The starting design is a 72-residue minibinder with three helices, modelled against a peptidase A2 domain-containing protein from the TACK group, possibly just one domain of it.

Target sequence: MLESYVLGDFLGIVRAKVVLRGLRGSKECTALVDTGASTSVVDEDMAEVIGIMRTNRRKSLVSATGHRLEGEVIIIKELDIEGEILDYEKALMVKLSDEVRSTLRKLNVDDSVIIGLATVELAGFLPDTTTGRLRKVELFLLSASDNAMHAP

Starting binder sequence: PPSLSEIFTEEELREILALRSGNPELPLDEDSPESADEQFERALQDPAMQAEIERWQALKARVLAARKRARQ

Predicted complex (target, then binder):
Amino acid sequence: MLESYVLGDFLGIVRAKVVLRGLRGSKECTALVDTGASTSVVDEDMAEVIGIMRTNRRKSLVSATGHRLEGEVIIIKELDIEGEILDYEKALMVKLSDEVRSTLRKLNVDDSVIIGLATVELAGFLPDTTTGRLRKVELFLLSASDNAMHAP
Amino acid sequence: PPSLSEIFTEEELREILALRSGNPELPLDEDSPESADEQFERALQDPAMQAEIERWQALKARVLAARKRARQ
């Protein structure tokens, strides 16, 4: 519980450890969880480095700060969030402004990745602002550990 | 909230579990006249890869819809 205080994290925000694995490389980081964003967001330069799959569709969303972000819908080959692995995870690739990136750094999270609602729900988590971390909900999991065809 | 067995049939659950192996690697041919980026783009147009991606997106959409209904 107290890891957020030990790591210098701000109270009231939620963070998650992620590994984004693309076609050319991967990135491991701690990212802001923003369930006000319908999908996850990745910075254009970082997306290019790891190699992502383009859909050639553009979309916008509203971030937790109320700013509209616009970009291209992409697919990340594999997204590991707190140990839950999601294959072919959809995200919005955005050229993040210096202002947005600076804000993320001030929150002690990576300045290139924001985890949105769809990713949190697909991985079977709920945000917990008291601990600053994700809390696992066993139902609705698409994980490798779920072999039960009659799960509760 | 609905369980996986309430969302998917037994056959679908077996297919989902079979799909949750690691990612396939895309071999790059250094002797090819195509650049690495061109080979990469061509691999992304592979119908088998596109079909797998589409199947995953459909499965995810069903889970998200079920969870949205459970919240209401």

Binder helix 3 supplies most of the contacts, running from the target's D87, Y88 and E89 to its helical residues A118, E121 and L122. Helix 2 rests against target L23, R24 and M53, while the binder's N-terminal region reaches target residues 140 to 142. Every structure and outcome here is computed, and none rests on a binding measurement. Each mutant is built on the running best and compared with it.

## Mutant 1: positions 1 and 67

The changes are P to Y at position 1, which has no lasting target contact, and R to F at position 67, where the arginine lies against target E121. The mutant ranks better and becomes the running best. F67 still leans on E121, Y1 makes no stable contact, and the binder shifts. Binder W56 gains a hydrogen bond to the target's D87 backbone and Q57 reaches target I75, while E52 loses its bond to target Y88. The ring at 67 is the likelier contributor, though the changes are not separated.

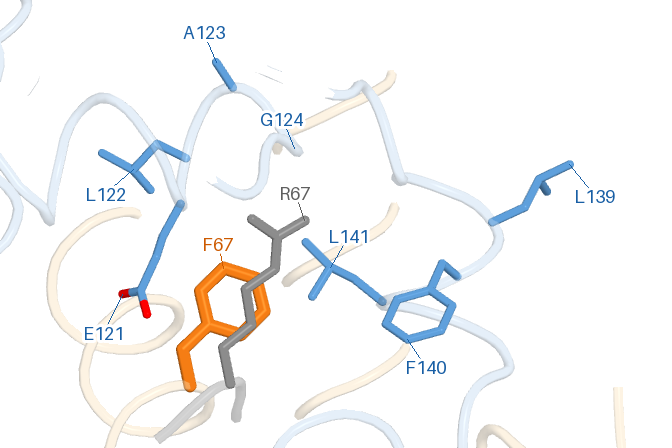
R to F at binder position 67 near target E121, L122 and F140, with the old side chain gray, the new one orange and target residues blue. These views use one predicted model apiece and draw its polar contacts as dashes; the text follows the consensus of the predictions, so the two can differ.

## Mutant 2: positions 53 and 67

I to F at position 53 enlarges a residue resting on target Y88, and F to K at position 67 replaces the ring beside target E121. The predicted effect is negative, so neither is kept. No reliable binding arrangement emerges, leaving crowding at Y88 and loss of the ring as possible explanations.

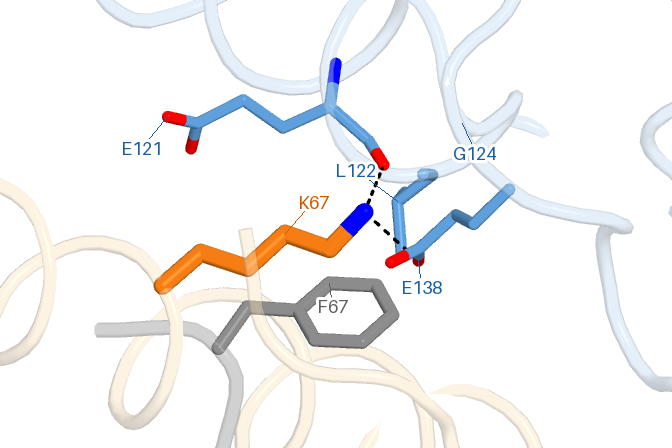
F to K at binder position 67, with target E121, L122 and E138.

## Mutant 3: positions 7 and 60

This mutant combines I to E at position 7, which has no regular target contact, with K to R at position 60. Binder K60 hydrogen-bonds to the backbone of target D87 and Y88, forms a salt bridge with E89 and lies against L122. The pair ranks worse and is dropped. The binder cannot be placed with confidence. Arginine keeps the charge, but its broad tip may not fit where lysine's compact amine does.

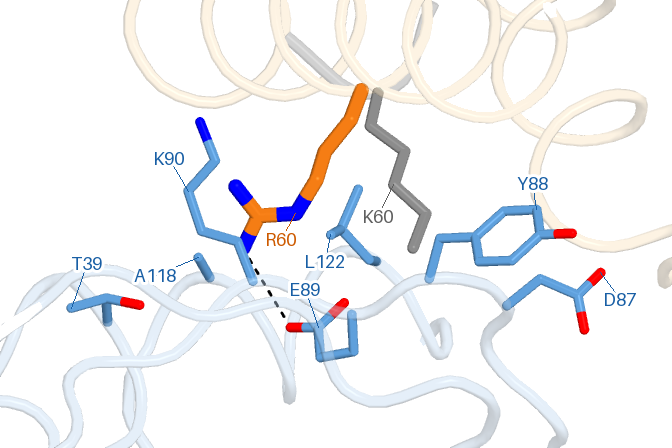
K to R at binder position 60, among target D87, Y88, E89 and L122.

## Mutant 4: positions 7 and 71

Here I to P at the noncontacting position 7 accompanies R to I at position 71, whose arginine forms a salt bridge with target E121. Predicted affinity is lower, and the running best stands. In a shifted pose, I71 meets target L126 while P7 still has no stable partner. The new hydrophobic contact may not repay the lost charge pair.

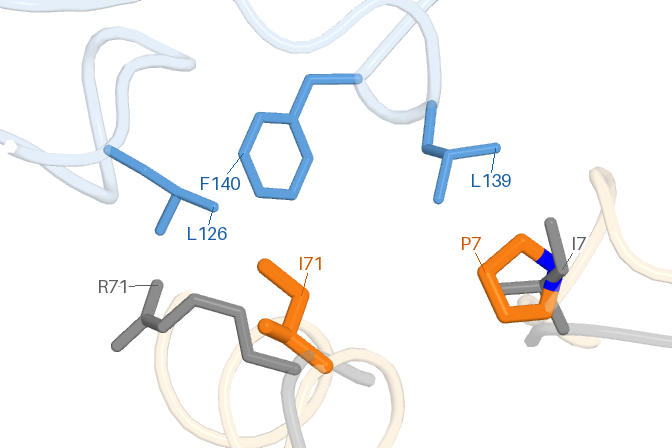
R to I at binder position 71 and I to P at position 7, with target L126, L139 and F140 and the old binder overlaid on the new pose.

## Mutant 5: positions 19 and 67

L to Y at position 19 alters a residue that grazes target L122, and F to R at position 67 puts arginine back in place of the ring on target E121. The modelled interface deteriorates, so both are discarded. R67 bonds to the target's E121 backbone and pairs with E138, while Y19 brushes D87 and Y88. However, the binder moves and loses the W56 bond to target D87 and the Q57 contact with target I75, which may outweigh those gains.

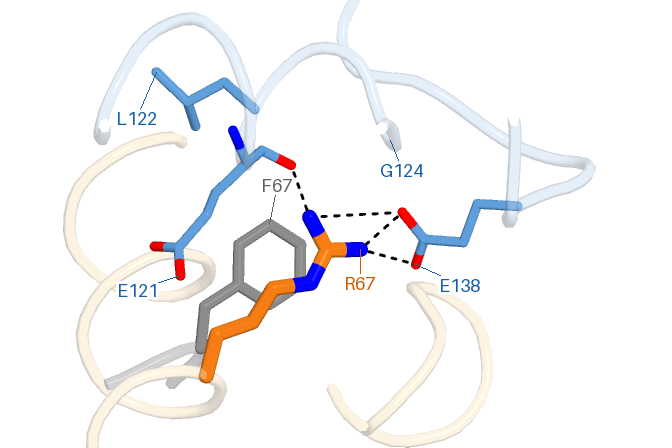
F to R at binder position 67, near target E121, L122 and E138.

## Mutant 6: positions 57 and 67

The changes are Q to M at position 57 and F to Y at position 67. Binder Q57 touches target I75 and K90 and bonds to the Y88 backbone, while F67 rests on E121. The ranking is essentially unchanged, and the running best stays. M57 lies against target I75, Y88 and K90 without the hydrogen bond, and Y67 adds a bond to the E121 backbone. Both substitutions may be tolerated, or their effects may cancel.

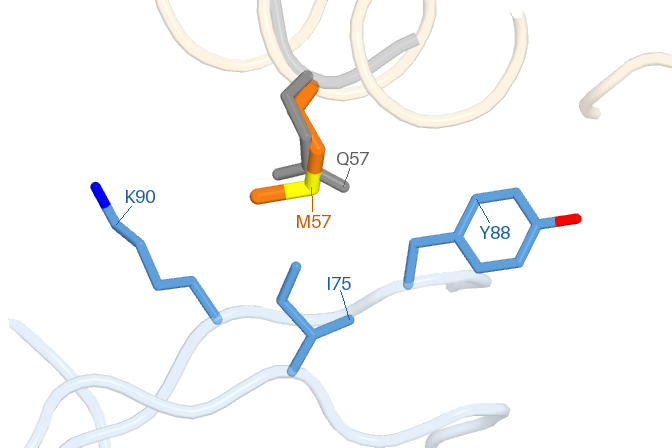
Q to M at binder position 57, beside target I75, Y88 and K90.

## Mutant 7: positions 19 and 57

L to W at position 19, lightly touching target L122, comes with Q to F at position 57, which contacts target I75, K90 and the Y88 backbone. Together they are predicted to impair binding and are not kept. W19 reaches target L86, L122 and F140, and F57 retains I75 and K90. The added bulk seems to displace the binder, as I53 leaves target Y88, F40 leaves target L23 and W56 loses its backbone bond.

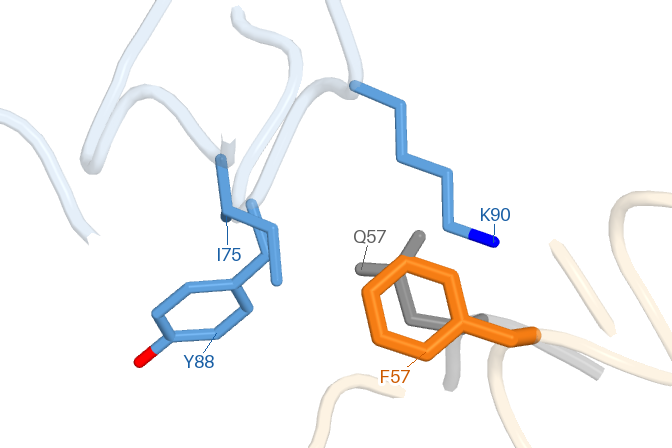
Q to F at binder position 57, with target I75, Y88 and K90.

## Mutant 8: positions 23 and 40

N to P at position 23 replaces a loop residue that hydrogen-bonds to target D87, and F to E at position 40 replaces a ring resting on target L23. Predicted affinity is higher, making this the running best. The pose adjusts, with binder P23 against target D87 and Y88, and E40 keeping the L23 contact while forming a salt bridge with target K77. A stiffer loop, the new charge pair or both could be responsible.

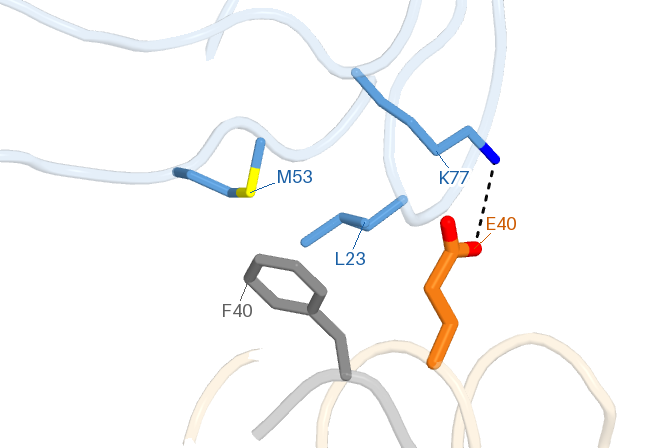
F to E at binder position 40, near target L23, M53 and K77.

## Mutant 9: positions 56 and 67

This mutant makes W to H at position 56 and F to K at position 67. Binder W56 lies on target Y88 and bonds to the D87 backbone, and F67 now touches target E121 and F140. It ranks far worse and is set aside. The binder shifts, with H56 keeping Y88 but losing the bond, and K67 bonding to the E121 backbone but leaving F140. Giving up aromatic surface at both sites probably costs more than the new bond returns.

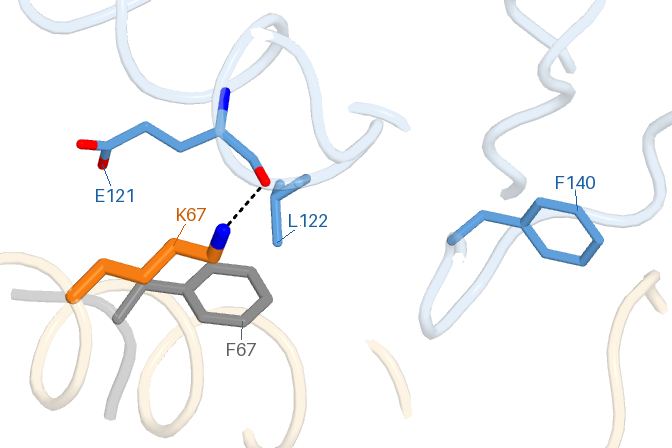
F to K at binder position 67, beside target E121, L122 and F140.

## Mutant 10: positions 40 and 60

E to Y at position 40 replaces a contact with target L23 and K77, and K to L at position 60 replaces the amine held by target D87, Y88 and E89. The predicted effect is strongly negative, and neither change survives. No dependable pose is found. Both salt bridges become impossible, and leucine cannot donate lysine's hydrogen bonds to the target backbone.

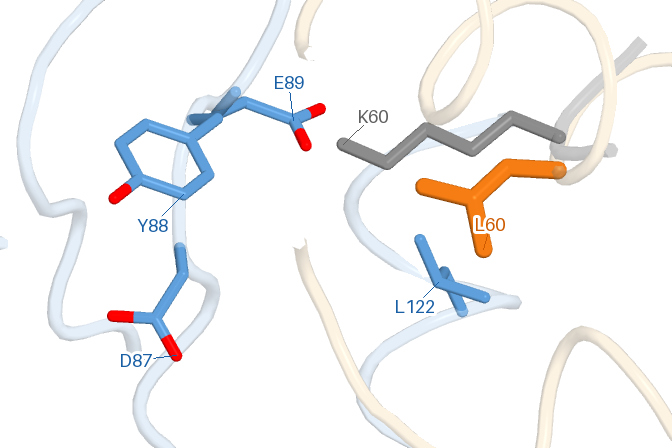
K to L at binder position 60, with target D87, Y88, E89 and L122.

## Mutant 11: positions 40 and 60

The same residues, E40 paired with target K77 and K60 with target E89, now change from E to I at position 40 and K to I at position 60. Predicted affinity is far lower, so the running best remains. Again the binder's placement is uncertain. Every replacement of K60 has had this effect, which points to the lysine, although it never changes alone.

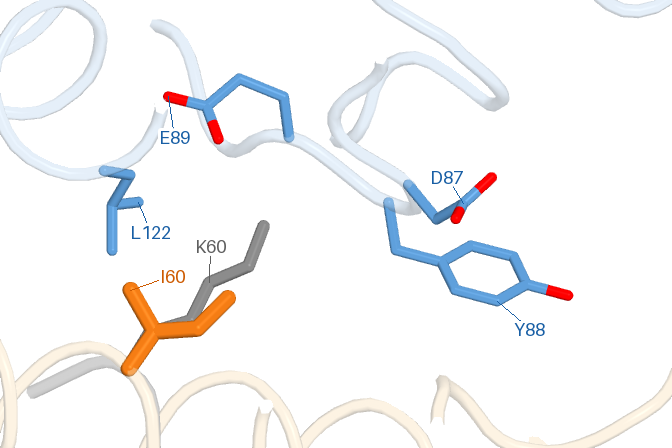
K to I at binder position 60, among target D87, Y88, E89 and L122.

## Mutant 12: positions 41 and 57

E to Q at position 41 neutralizes a residue that touches target L23 and pairs with R24. Q to I at position 57 alters the contact with target I75, K90 and the Y88 backbone. The predicted effect is neutral, and the mutant is not adopted. Q41 disengages, while I57 keeps I75 and K90. Neither the salt bridge nor the backbone bond appears essential.

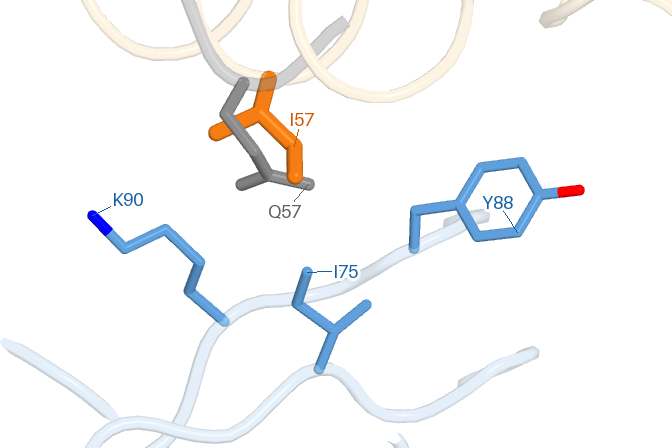
Q to I at binder position 57, beside target I75, Y88 and K90.

## Mutant 13: positions 17 and 37

The changes are L to M at position 17, which skims target S143, and D to N at position 37, which skims target L23. Predicted affinity is about the same, so neither is carried forward. M17 sits more firmly on S143, and N37 only brushes target L23 and K77. Such peripheral contacts probably contribute little.

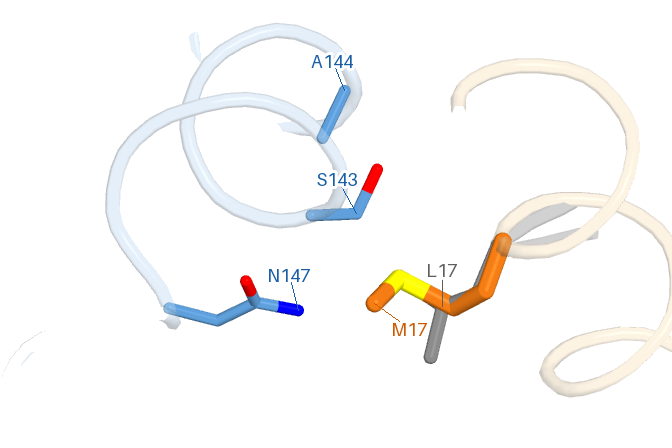
L to M at binder position 17, near target S143, A144 and N147.

## Mutant 14: positions 20 and 63

R to L at position 20 replaces an arginine resting on target F140 near the like-charged K136. V to F at position 63 enlarges a residue against target L122. The modelled interface deteriorates sharply, and both are rejected. With no trustworthy pose the cause is uncertain, but a ring may be too large for valine's space, overwhelming any relief of charge repulsion.

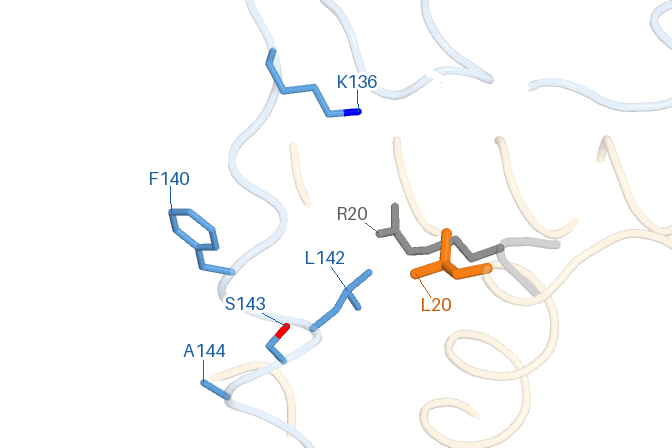
R to L at binder position 20, with target K136, F140 and L142.

## Mutant 15: positions 49 and 54

M to A at position 49 and E to K at position 54 affect residues that only graze target Y88 and target R57, respectively. The mutant ranks about level with the running best, which is retained. Neither new residue keeps a stable contact, suggesting that both positions lie outside the working interface.

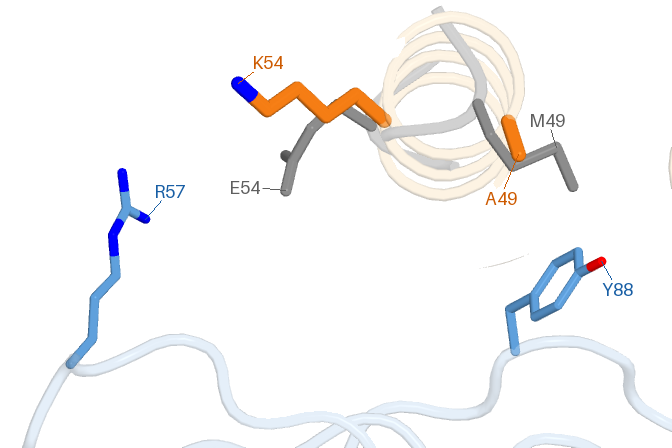
M to A at binder position 49 and E to K at position 54, with target Y88 and R57.

## Mutant 16: positions 40 and 52

E to F at position 40 restores the original ring in place of the glutamate touching target L23 and K77. E to Q at position 52 alters a residue now without a regular contact. The pair is predicted to improve binding and becomes the running best. F40 spans target L23, K77 and Y88, Q52 brushes Y88, and binder D37 takes over the salt bridge with K77. The binder thus seems to gain packing without sacrificing the charge pair, though Q52 may also help.

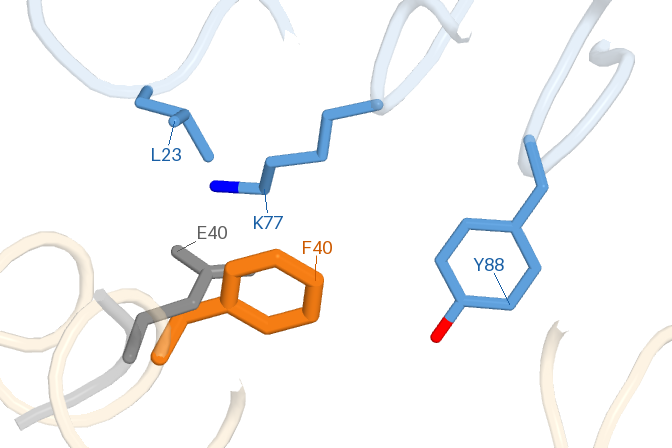
E to F at binder position 40, among target L23, K77 and Y88.

## Mutant 17: positions 64 and 67

L to F at position 64 enlarges a residue on target A118 and L122, while F to I at position 67 shrinks one now touching target E121 and L139. The mutant ranks far worse and is dropped. F64 adds a contact with E121, but I67 no longer reaches L139. Lost reach at 67 or crowding at 64 could explain the decline.

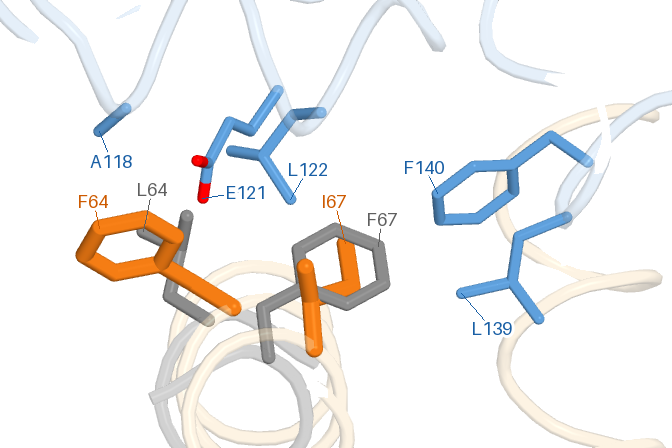
L to F at binder position 64 and F to I at position 67, with target A118, E121, L122 and L139.

## Mutant 18: positions 40 and 67

F to S at position 40 removes the ring on target L23, K77 and Y88, and F to P at position 67 removes the ring on target E121 and L139. Predicted affinity is much lower, and neither is kept. In the shifted pose, S40 only grazes L23 and P67 has no lasting contact. Packing is lost at both ends of the interface, and proline probably also disturbs helix 3.

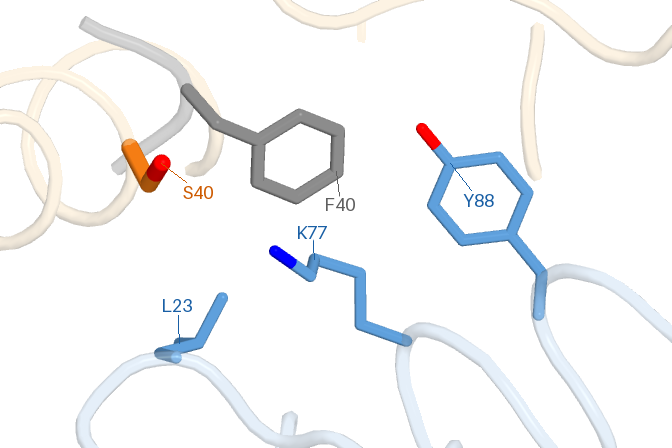
F to S at binder position 40, beside target L23, K77 and Y88.

## The final design

Mutant 16 is the best overall, ranking far better than the start with a confidently predicted interface. It carries P to Y at position 1, N to P at 23, E to Q at 52 and R to F at 67, with position 40 back at its original F.

Final binder sequence: YPSLSEIFTEEELREILALRSGPPELPLDEDSPESADEQFERALQDPAMQAQIERWQALKARVLAAFKRARQ

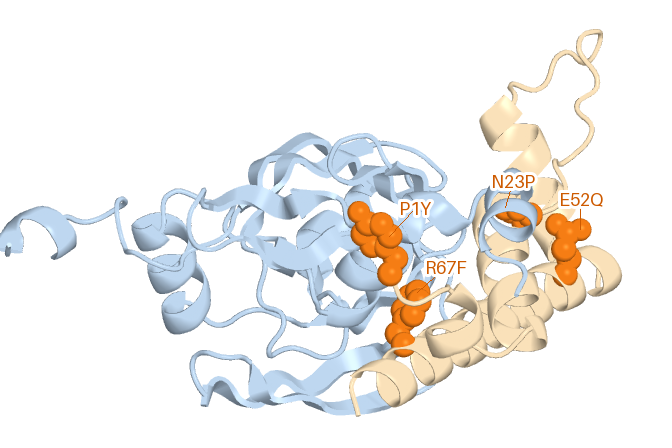
The final complex, with the target pale blue, the binder pale orange and side chains that differ from the start as orange spheres.

## What this target wants

The predictions favor a binder centered on target D87, Y88 and E89. Lysine at binder position 60 supplies backbone hydrogen bonds and a salt bridge there, while W56, I53 and P23 surround Y88. Position 57 is more forgiving, apparently accepting glutamine, methionine or isoleucine against target I75 and K90.

On one flank, the models favor an aromatic residue at binder position 67, medium-sized aliphatic residues at 63 and 64 against target L122, and R71 paired with target E121. On the other, they favor F40 and L44 against target L23, with a nearby acid such as D37 for target K77.

Because the changes come in pairs, individual assignments remain inferences. The predictions argue against replacing K60, shrinking W56, putting a nonaromatic residue at 67, or adding bulky rings at 19, 53, 63 or 64.